# Designing an antibody against a (2Fe-2S) ferredoxin domain

The target is a (2Fe-2S) ferredoxin domain-containing protein from Bacillota.

Target sequence: MKIAICTGSKCTFYGSSHIIESLEDLQESMQTMEGIRDDFVLEIELLPCEGHCKGDEKVAPLVYVDGEAVPMATGPMIMERVLNEAMRID

The site centers on a helical stretch bearing K10, T12, the aromatic pair F13 and Y14, then S17 and E21. Loops around T7, K54 and M72 flank it. The binder is an antibody Fv.

Starting design: VH: QVQLVQSGAEVKKPGASVKVSCKASGYESTSQAIHWVRQAPGQGLEWMGWILVNSGLTNFAQIFQGRVTLTRDTSISTAYMDLNRLKSDDTAVYYCARVVLEIIGENRIAKFVWGAGTTVTVSS VL: DIQMTQSPSSLSASVGDRVTITCQASQDIGDDINWYQQQPGKAPKLLIYDADKLVTGVPSRFSGSGSGTDFTFTISSLQPEDIGTYYCQQLYSGLTFGGGTKLEIK

This is the structural model for those sequences.
Amino acid sequence: MKIAICTGSKCTFYGSSHIIESLEDLQESMQTMEGIRDDFVLEIELLPCEGHCKGDEKVAPLVYVDGEAVPMATGPMIMERVLNEAMRID
Amino acid sequence: QVQLVQSGAEVKKPGASVKVSCKASGYESTSQAIHWVRQAPGQGLEWMGWILVNSGLTNFAQIFQGRVTLTRDTSISTAYMDLNRLKSDDTAVYYCARVVLEIIGENRIAKFVWGAGTTVTVSS
Amino acid sequence: DIQMTQSPSSLSASVGDRVTITCQASQDIGDDINWYQQQPGKAPKLLIYDADKLVTGVPSRFSGSGSGTDFTFTISSLQPEDIGTYYCQQLYSGLTFGGGTKLEIK
Repeated sequence: MKIAICTGSKCTFYGSSHIIESLEDLQESMQTMEGIRDDFVLEIELLPCEGHCKGDEKVAPLVYVDGEAVPMATGPMIMERVLNEAMRID
Repeated sequence: QVQLVQSGAEVKKPGASVKVSCKASGYESTSQAIHWVRQAPGQGLEWMGWILVNSGLTNFAQIFQGRVTLTRDTSISTAYMDLNRLKSDDTAVYYCARVVLEIIGENRIAKFVWGAGTTVTVSS
Repeated sequence: DIQMTQSPSSLSASVGDRVTITCQASQDIGDDINWYQQQPGKAPKLLIYDADKLVTGVPSRFSGSGSGTDFTFTISSLQPEDIGTYYCQQLYSGLTFGGGTKLEIK
């Protein structure tokens, strides 16, 4: 699973730093958490701004979950996406 | 609420360096971007850069590249600003700041919360 | 760095006057601009965000307009308590401020 987080000036100003921390803390916690798939890998990428969070659109902070844009992201929203995939049974 | 406590005033000679500290205190004092802004006497605000306290990722205004270093010590929730090769026009109050996000309906208002400032005087 | 050219650098006006301050960005920044008031000895206070949005609790005599490169901040009827220095700030790339406008009351 790949999470890409915009580190542009507006996204940083609107709190992308809290999302980065939440995911780093979650990644560490999952090392000792029960129910995590053995094959689960979390990849966190910090991106320069691509312009989607700028202007008159309310998209900041912008996060991509496996390439899908999640506008106005929060730590809890992204952590939920990660845990759902990490604990998925198929 | 998180408070930012800055180190005390500094007097320096030209060519020296200064290190200003900014300690985030309060119950939820981690994981913030800390911004550095200075204001020379009678002059405007000048954004210097920011650091993400947890990751150490930084961004600087280009005019400070090579002279400013932003660091942190996560164990004590403290950010640092080092400015080297000081000149007399570096005399200013140096502020650290964080941003608080207020959500009112659909509106998201991002506001600075400022430290009290650290006066740095560079004189020959 | 994106430069914010703020005009005028200083301004003297009477109570009740309409005051206009401009900022020009060195490139298109959309509406990624804030306006601040700094009174002597105090920290800057956010008045306007996203070019034209008024912060809750800020008097309605304050307004902002513009997009792209040209931005205007207006006080419709100047009050004695509006004395101070006003700054624009772009949020597009970096967080650079304009040079400031020192507002004095005649």

Numbering is sequential along each chain. Antibody residues are marked heavy or light, and all others belong to the target. Every structure and outcome here is computed rather than measured. Each trial edits the best design so far, called the reference, and is compared with it.

## Trial 1

Heavy E106D with light D32Y is expected to hurt. Heavy E106, in CDR-H3, bonded to K58 through its backbone, while light D32, in CDR-L1, formed a salt bridge with K10. Losing that charge pair or adding a bulky ring may matter, but the new complex is too uncertain to tell.

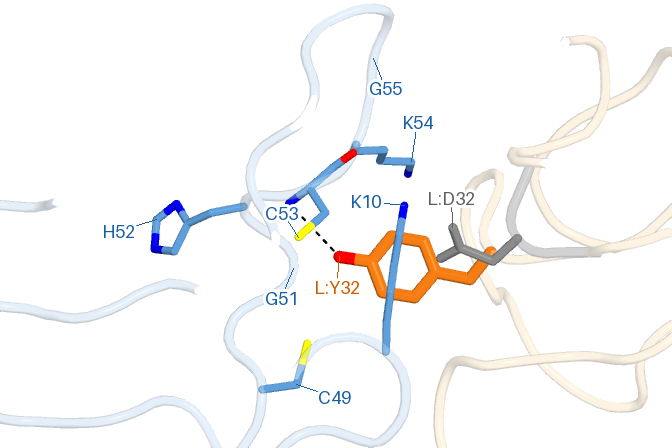
Light D32Y near K10, K54 and G55, with the old side chain gray, the new one orange and target residues blue. Each close-up shows one of several predicted models, with close polar atoms joined by dashes; only those that persist from model to model count as bonds in the text.

## Trial 2

Together, heavy S31G, S55N and F112M are expected to hurt. Heavy S31 hydrogen-bonded to H18 and E21, heavy S55 grazed E24, and heavy F112 lay against F13. No dependable structure emerges to separate their effects.

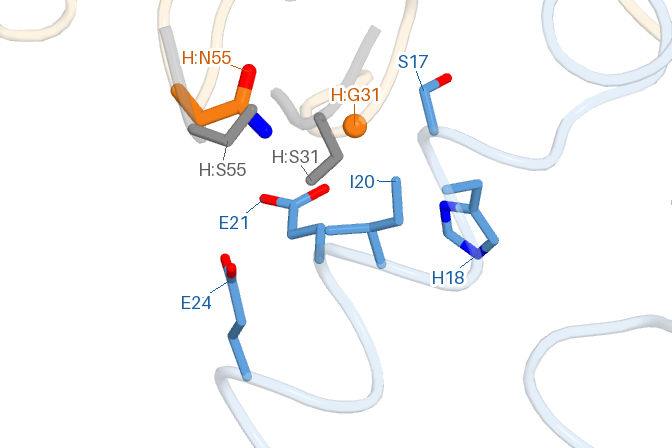
Heavy S31G and S55N near H18, E21 and E24.

## Trial 3

Alone, heavy S31G is expected to help. This CDR-H1 position loses its hydroxyl, but its backbone now bonds to S17 and E21 as well as H18. Glycine probably lets the loop settle closer to the helix, and the previous setback likely involved the other edits. This design becomes the reference.

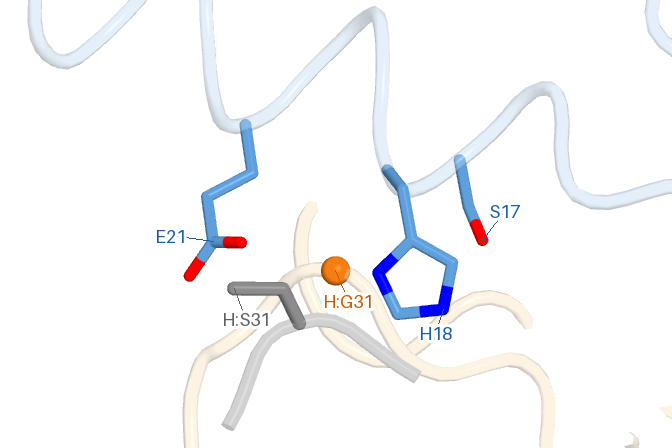
Heavy S31G beside S17, H18 and E21.

## Trial 4

Pairing heavy L101Q with light D32S is expected to help, and both are kept. In CDR-H3, glutamine preserves leucine's contact with Y14, reaches G15 and offers its amide to the F13 backbone. The serine trades the K10 salt bridge for a hydrogen bond, so a charge there appears dispensable. Heavy R108 also gains a bond to the A73 backbone. Neither edit can take sole credit.

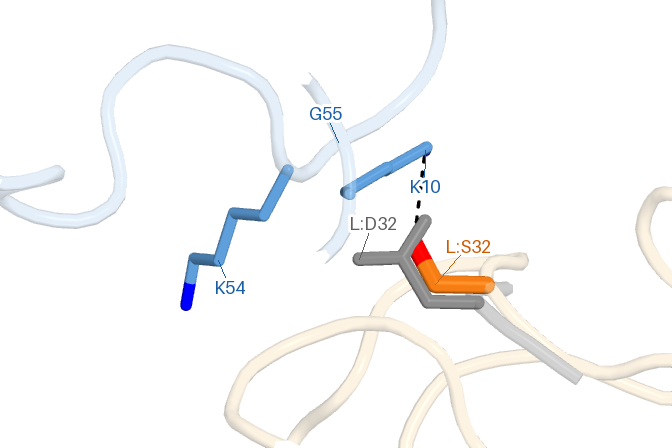
Light D32S with K10, K54 and G55.

## Trial 5

Heavy F112Y, light N34H and light S93D are expected to hurt greatly. The first two positions border F13, and the third lies near S9. New polar groups may sit poorly by the aromatic ring, but the binder cannot be placed reliably enough to check.

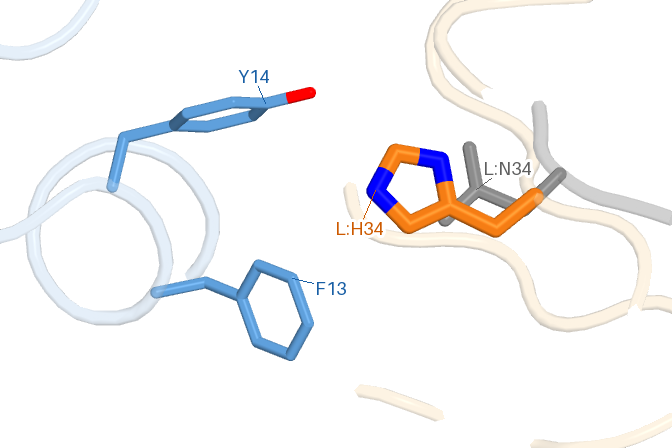
Light N34H near F13 and Y14.

## Trial 6

Light G94S is expected to make little difference and is dropped. The CDR-L3 glycine's backbone bond to S9 gives way to a glancing contact, suggesting that this bond contributes little.

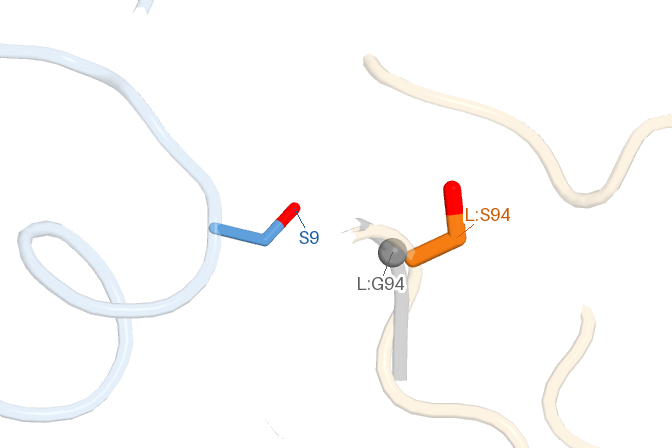
Light G94S beside S9.

## Trial 7

No real change is expected from heavy V99P with light L91I. Proline rests on F13 as valine did. Isoleucine, in CDR-L3, keeps its F13 contact and backbone bond to K10 while adding packing against K10. The reference stands.

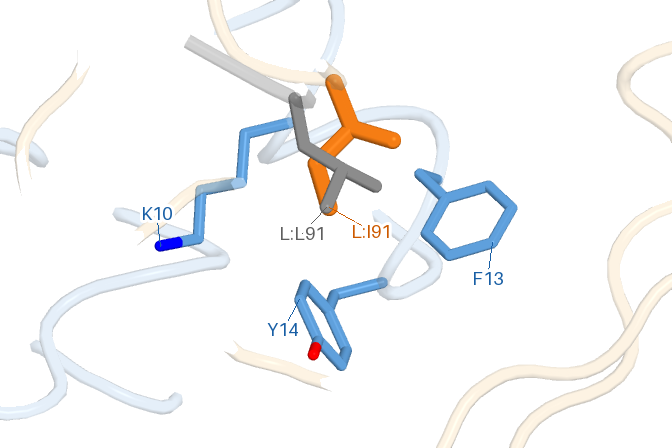
Light L91I with K10, F13 and Y14.

## Trial 8

Heavy L52E is expected to hurt badly. This CDR-H2 leucine sat loosely by T7, T12 and S17. The variant has no trustworthy structure, but a carboxylate here would plausibly shed water without finding a positive partner.

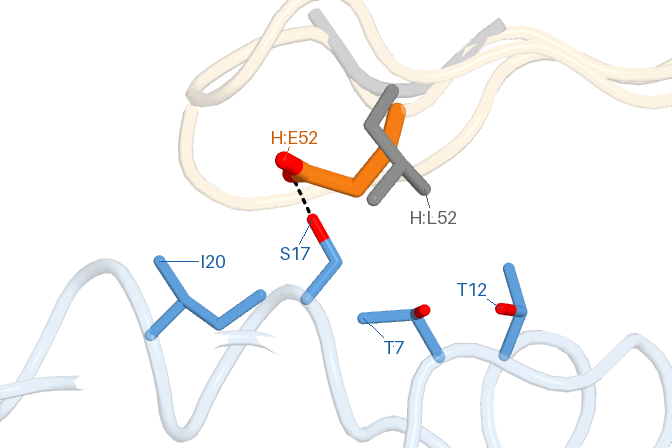
Heavy L52E near T7, T12 and S17.

## Trial 9

Combining heavy N54H, R108I and A110L is also expected to hurt badly. Heavy N54 bonded to the S17 backbone, heavy R108 to the backbones of Y14, M72 and A73, and heavy A110 nestled against F13 and Y14. Isoleucine cannot reproduce arginine's hydrogen bonds, and leucine may crowd the rings, though the uncertain complex leaves the cause open.

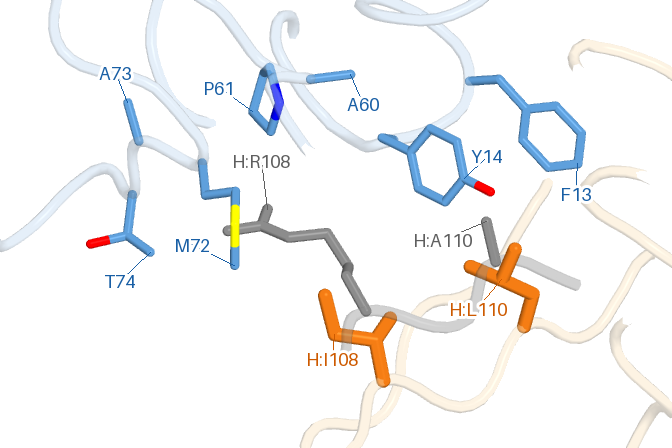
Heavy R108I and A110L near F13, Y14, M72 and A73.

## Trial 10

Heavy Q101W with light Y92Q is expected to hurt. Tryptophan still covers Y14 and G15 but loses the bond to the F13 backbone. Light Q92 keeps tyrosine's contact with K54 and adds a bond to the G55 backbone. The lost amide at heavy 101 or ring at light 92 may outweigh that gain.

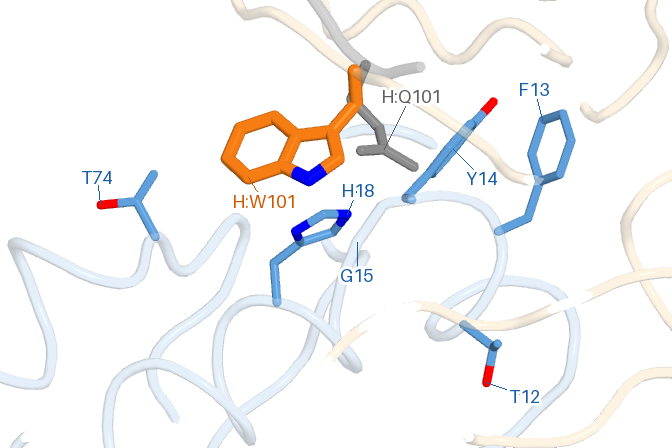
Heavy Q101W with F13, Y14 and G15.

## Trial 11

Heavy L52I and light N34R together are expected to be neutral. Isoleucine sits more snugly on T12 and S17, and arginine leans on F13. However, heavy L57 leaves T7 and heavy Q101 shifts its bond from F13 to Y14, so gains and losses may cancel. Neither edit is kept.

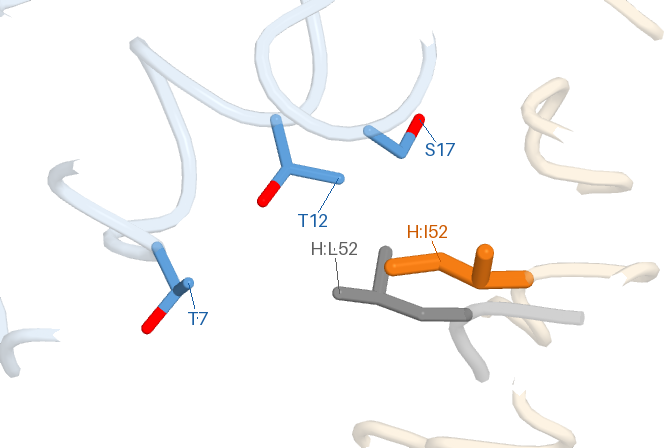
Heavy L52I with T7, T12 and S17.

## Trial 12

On its own, light L91I is expected to help and joins the reference. The backbone bond to K10 remains, while the side chain now meets K10 and Y14 as well as F13. Branching nearer the backbone seems to fill this space better. In trial 7, where heavy V99P accompanied it, the Y14 contact was absent.

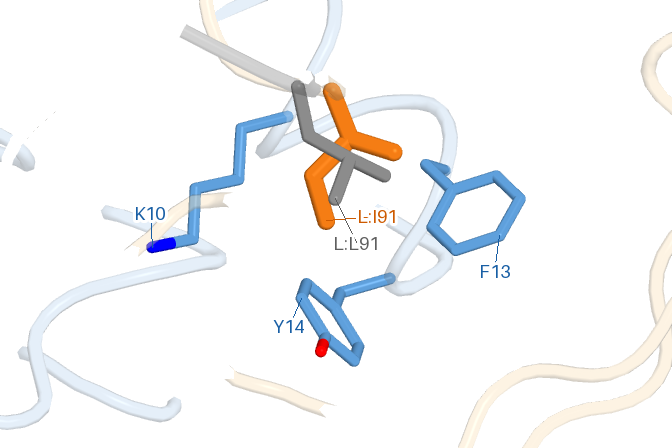
Light L91I against K10, F13 and Y14.

## Trial 13

The set of heavy A33V, L52M and E106G is expected to help, and all are carried forward. Valine in CDR-H1 reaches T12, which alanine only brushed. Flexible methionine spans T7, T12 and S17, where leucine rested on S17. Glycine gives up the backbone bond to K58. Fuller nonpolar coverage of the threonines is a plausible cause, although no edit is isolated.

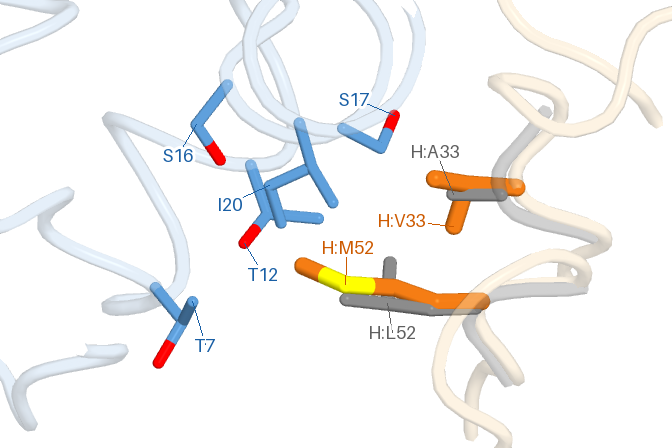
Heavy L52M and A33V with T7, T12 and S17.

## Trial 14

Light S93G is expected to have little effect and is set aside. Either residue only skims S9, so the hydroxyl appears to add little.

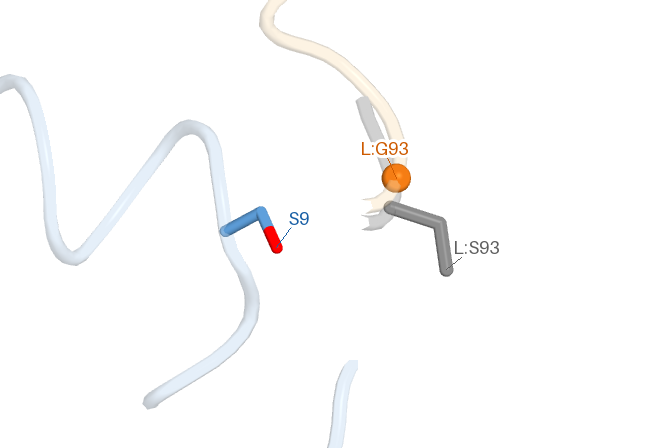
Light S93G near S9.

## Trial 15

Heavy A110I is expected to hurt. Alanine touched both F13 and Y14, whereas isoleucine touches only Y14. Heavy R108 also loses P61 and its bonds to the M72 and A73 backbones. The extra bulk probably displaces CDR-H3, at a cost that new contacts from heavy I103 do not repay.

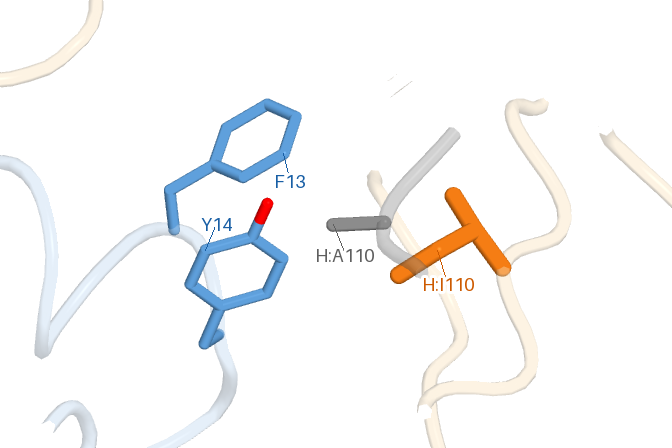
Heavy A110I beside F13 and Y14.

## Trial 16

Heavy N54H with heavy A110I is likewise expected to hurt. Histidine exchanges asparagine's contacts with S17 and I20 for contacts with E21 and E24. Isoleucine again misses F13, and heavy Q101 loses its bond there. Since heavy A110I is unfavorable alone, the histidine's own effect remains unclear.

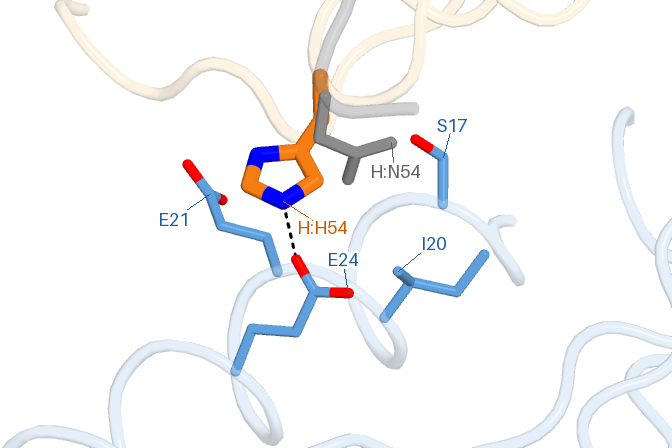
Heavy N54H with S17, I20, E21 and E24.

## Trial 17

With light D31T, predicted binding stays about level, so the reference holds. This CDR-L1 aspartate had come to form a salt bridge with K10. Threonine bonds to the G55 backbone instead, apparently an even trade.

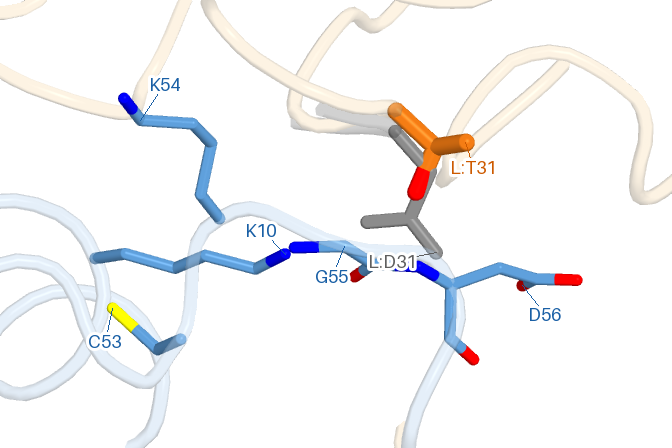
Light D31T near K10 and G55.

## Trial 18

Heavy V99P alone is expected to be neutral and is not adopted. Both compact, nonpolar side chains rest on F13, which may explain the tolerance.

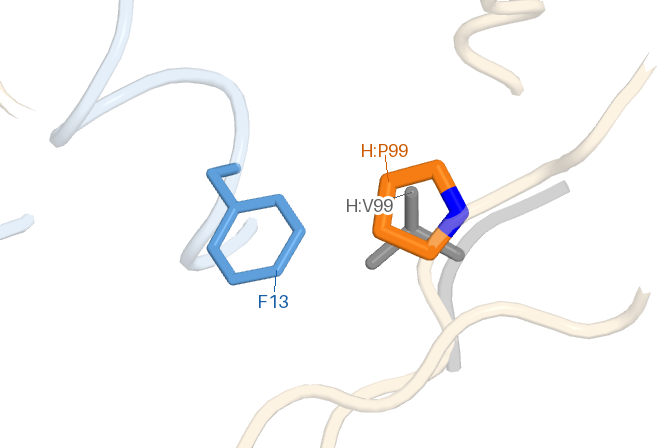
Heavy V99P beside F13.

## The final design

The best design comes from trial 13. It carries heavy S31G, A33V, L52M, L101Q and E106G, plus light D32S and L91I. It is predicted to bind far better than the start, with moderate confidence in the modelled interface.

Final design: VH: QVQLVQSGAEVKKPGASVKVSCKASGYESTGQVIHWVRQAPGQGLEWMGWIMVNSGLTNFAQIFQGRVTLTRDTSISTAYMDLNRLKSDDTAVYYCARVVQEIIGGNRIAKFVWGAGTTVTVSS VL: DIQMTQSPSSLSASVGDRVTITCQASQDIGDSINWYQQQPGKAPKLLIYDADKLVTGVPSRFSGSGSGTDFTFTISSLQPEDIGTYYCQQIYSGLTFGGGTKLEIK

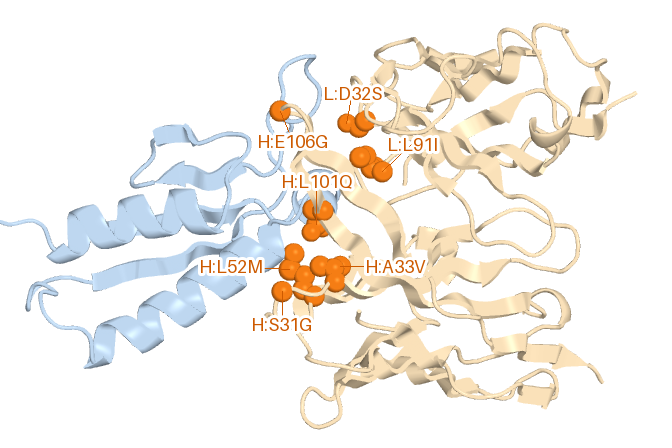
The final complex, with the target pale blue, the binder pale orange and side chains that differ from the start as orange spheres.

## What this target wants

The predictions favor a close, nonpolar fit around F13 and Y14. Heavy V99, A110 and F112 and light I91 and L95 supply it, with small alanine preferred at heavy 110 and isoleucine at light 91. Over T7 and T12 they favor uncharged packing from heavy V33, W50, M52 and L57, and beside the helix a glycine at heavy 31.

Around this core, the favored designs use polar side chains to reach the target's backbone: heavy Q101 to F13, heavy N54 to S17 and heavy R108 to M72 and A73. Light S32 and D31 meet K10, though neither position seems to require a charge.

The clearest things to avoid are glutamate at heavy 52 and added bulk at heavy 110. Large rings at light 32 or heavy 101, and replacements for heavy R108 or F112, are also suspect, but these were tried only alongside other edits.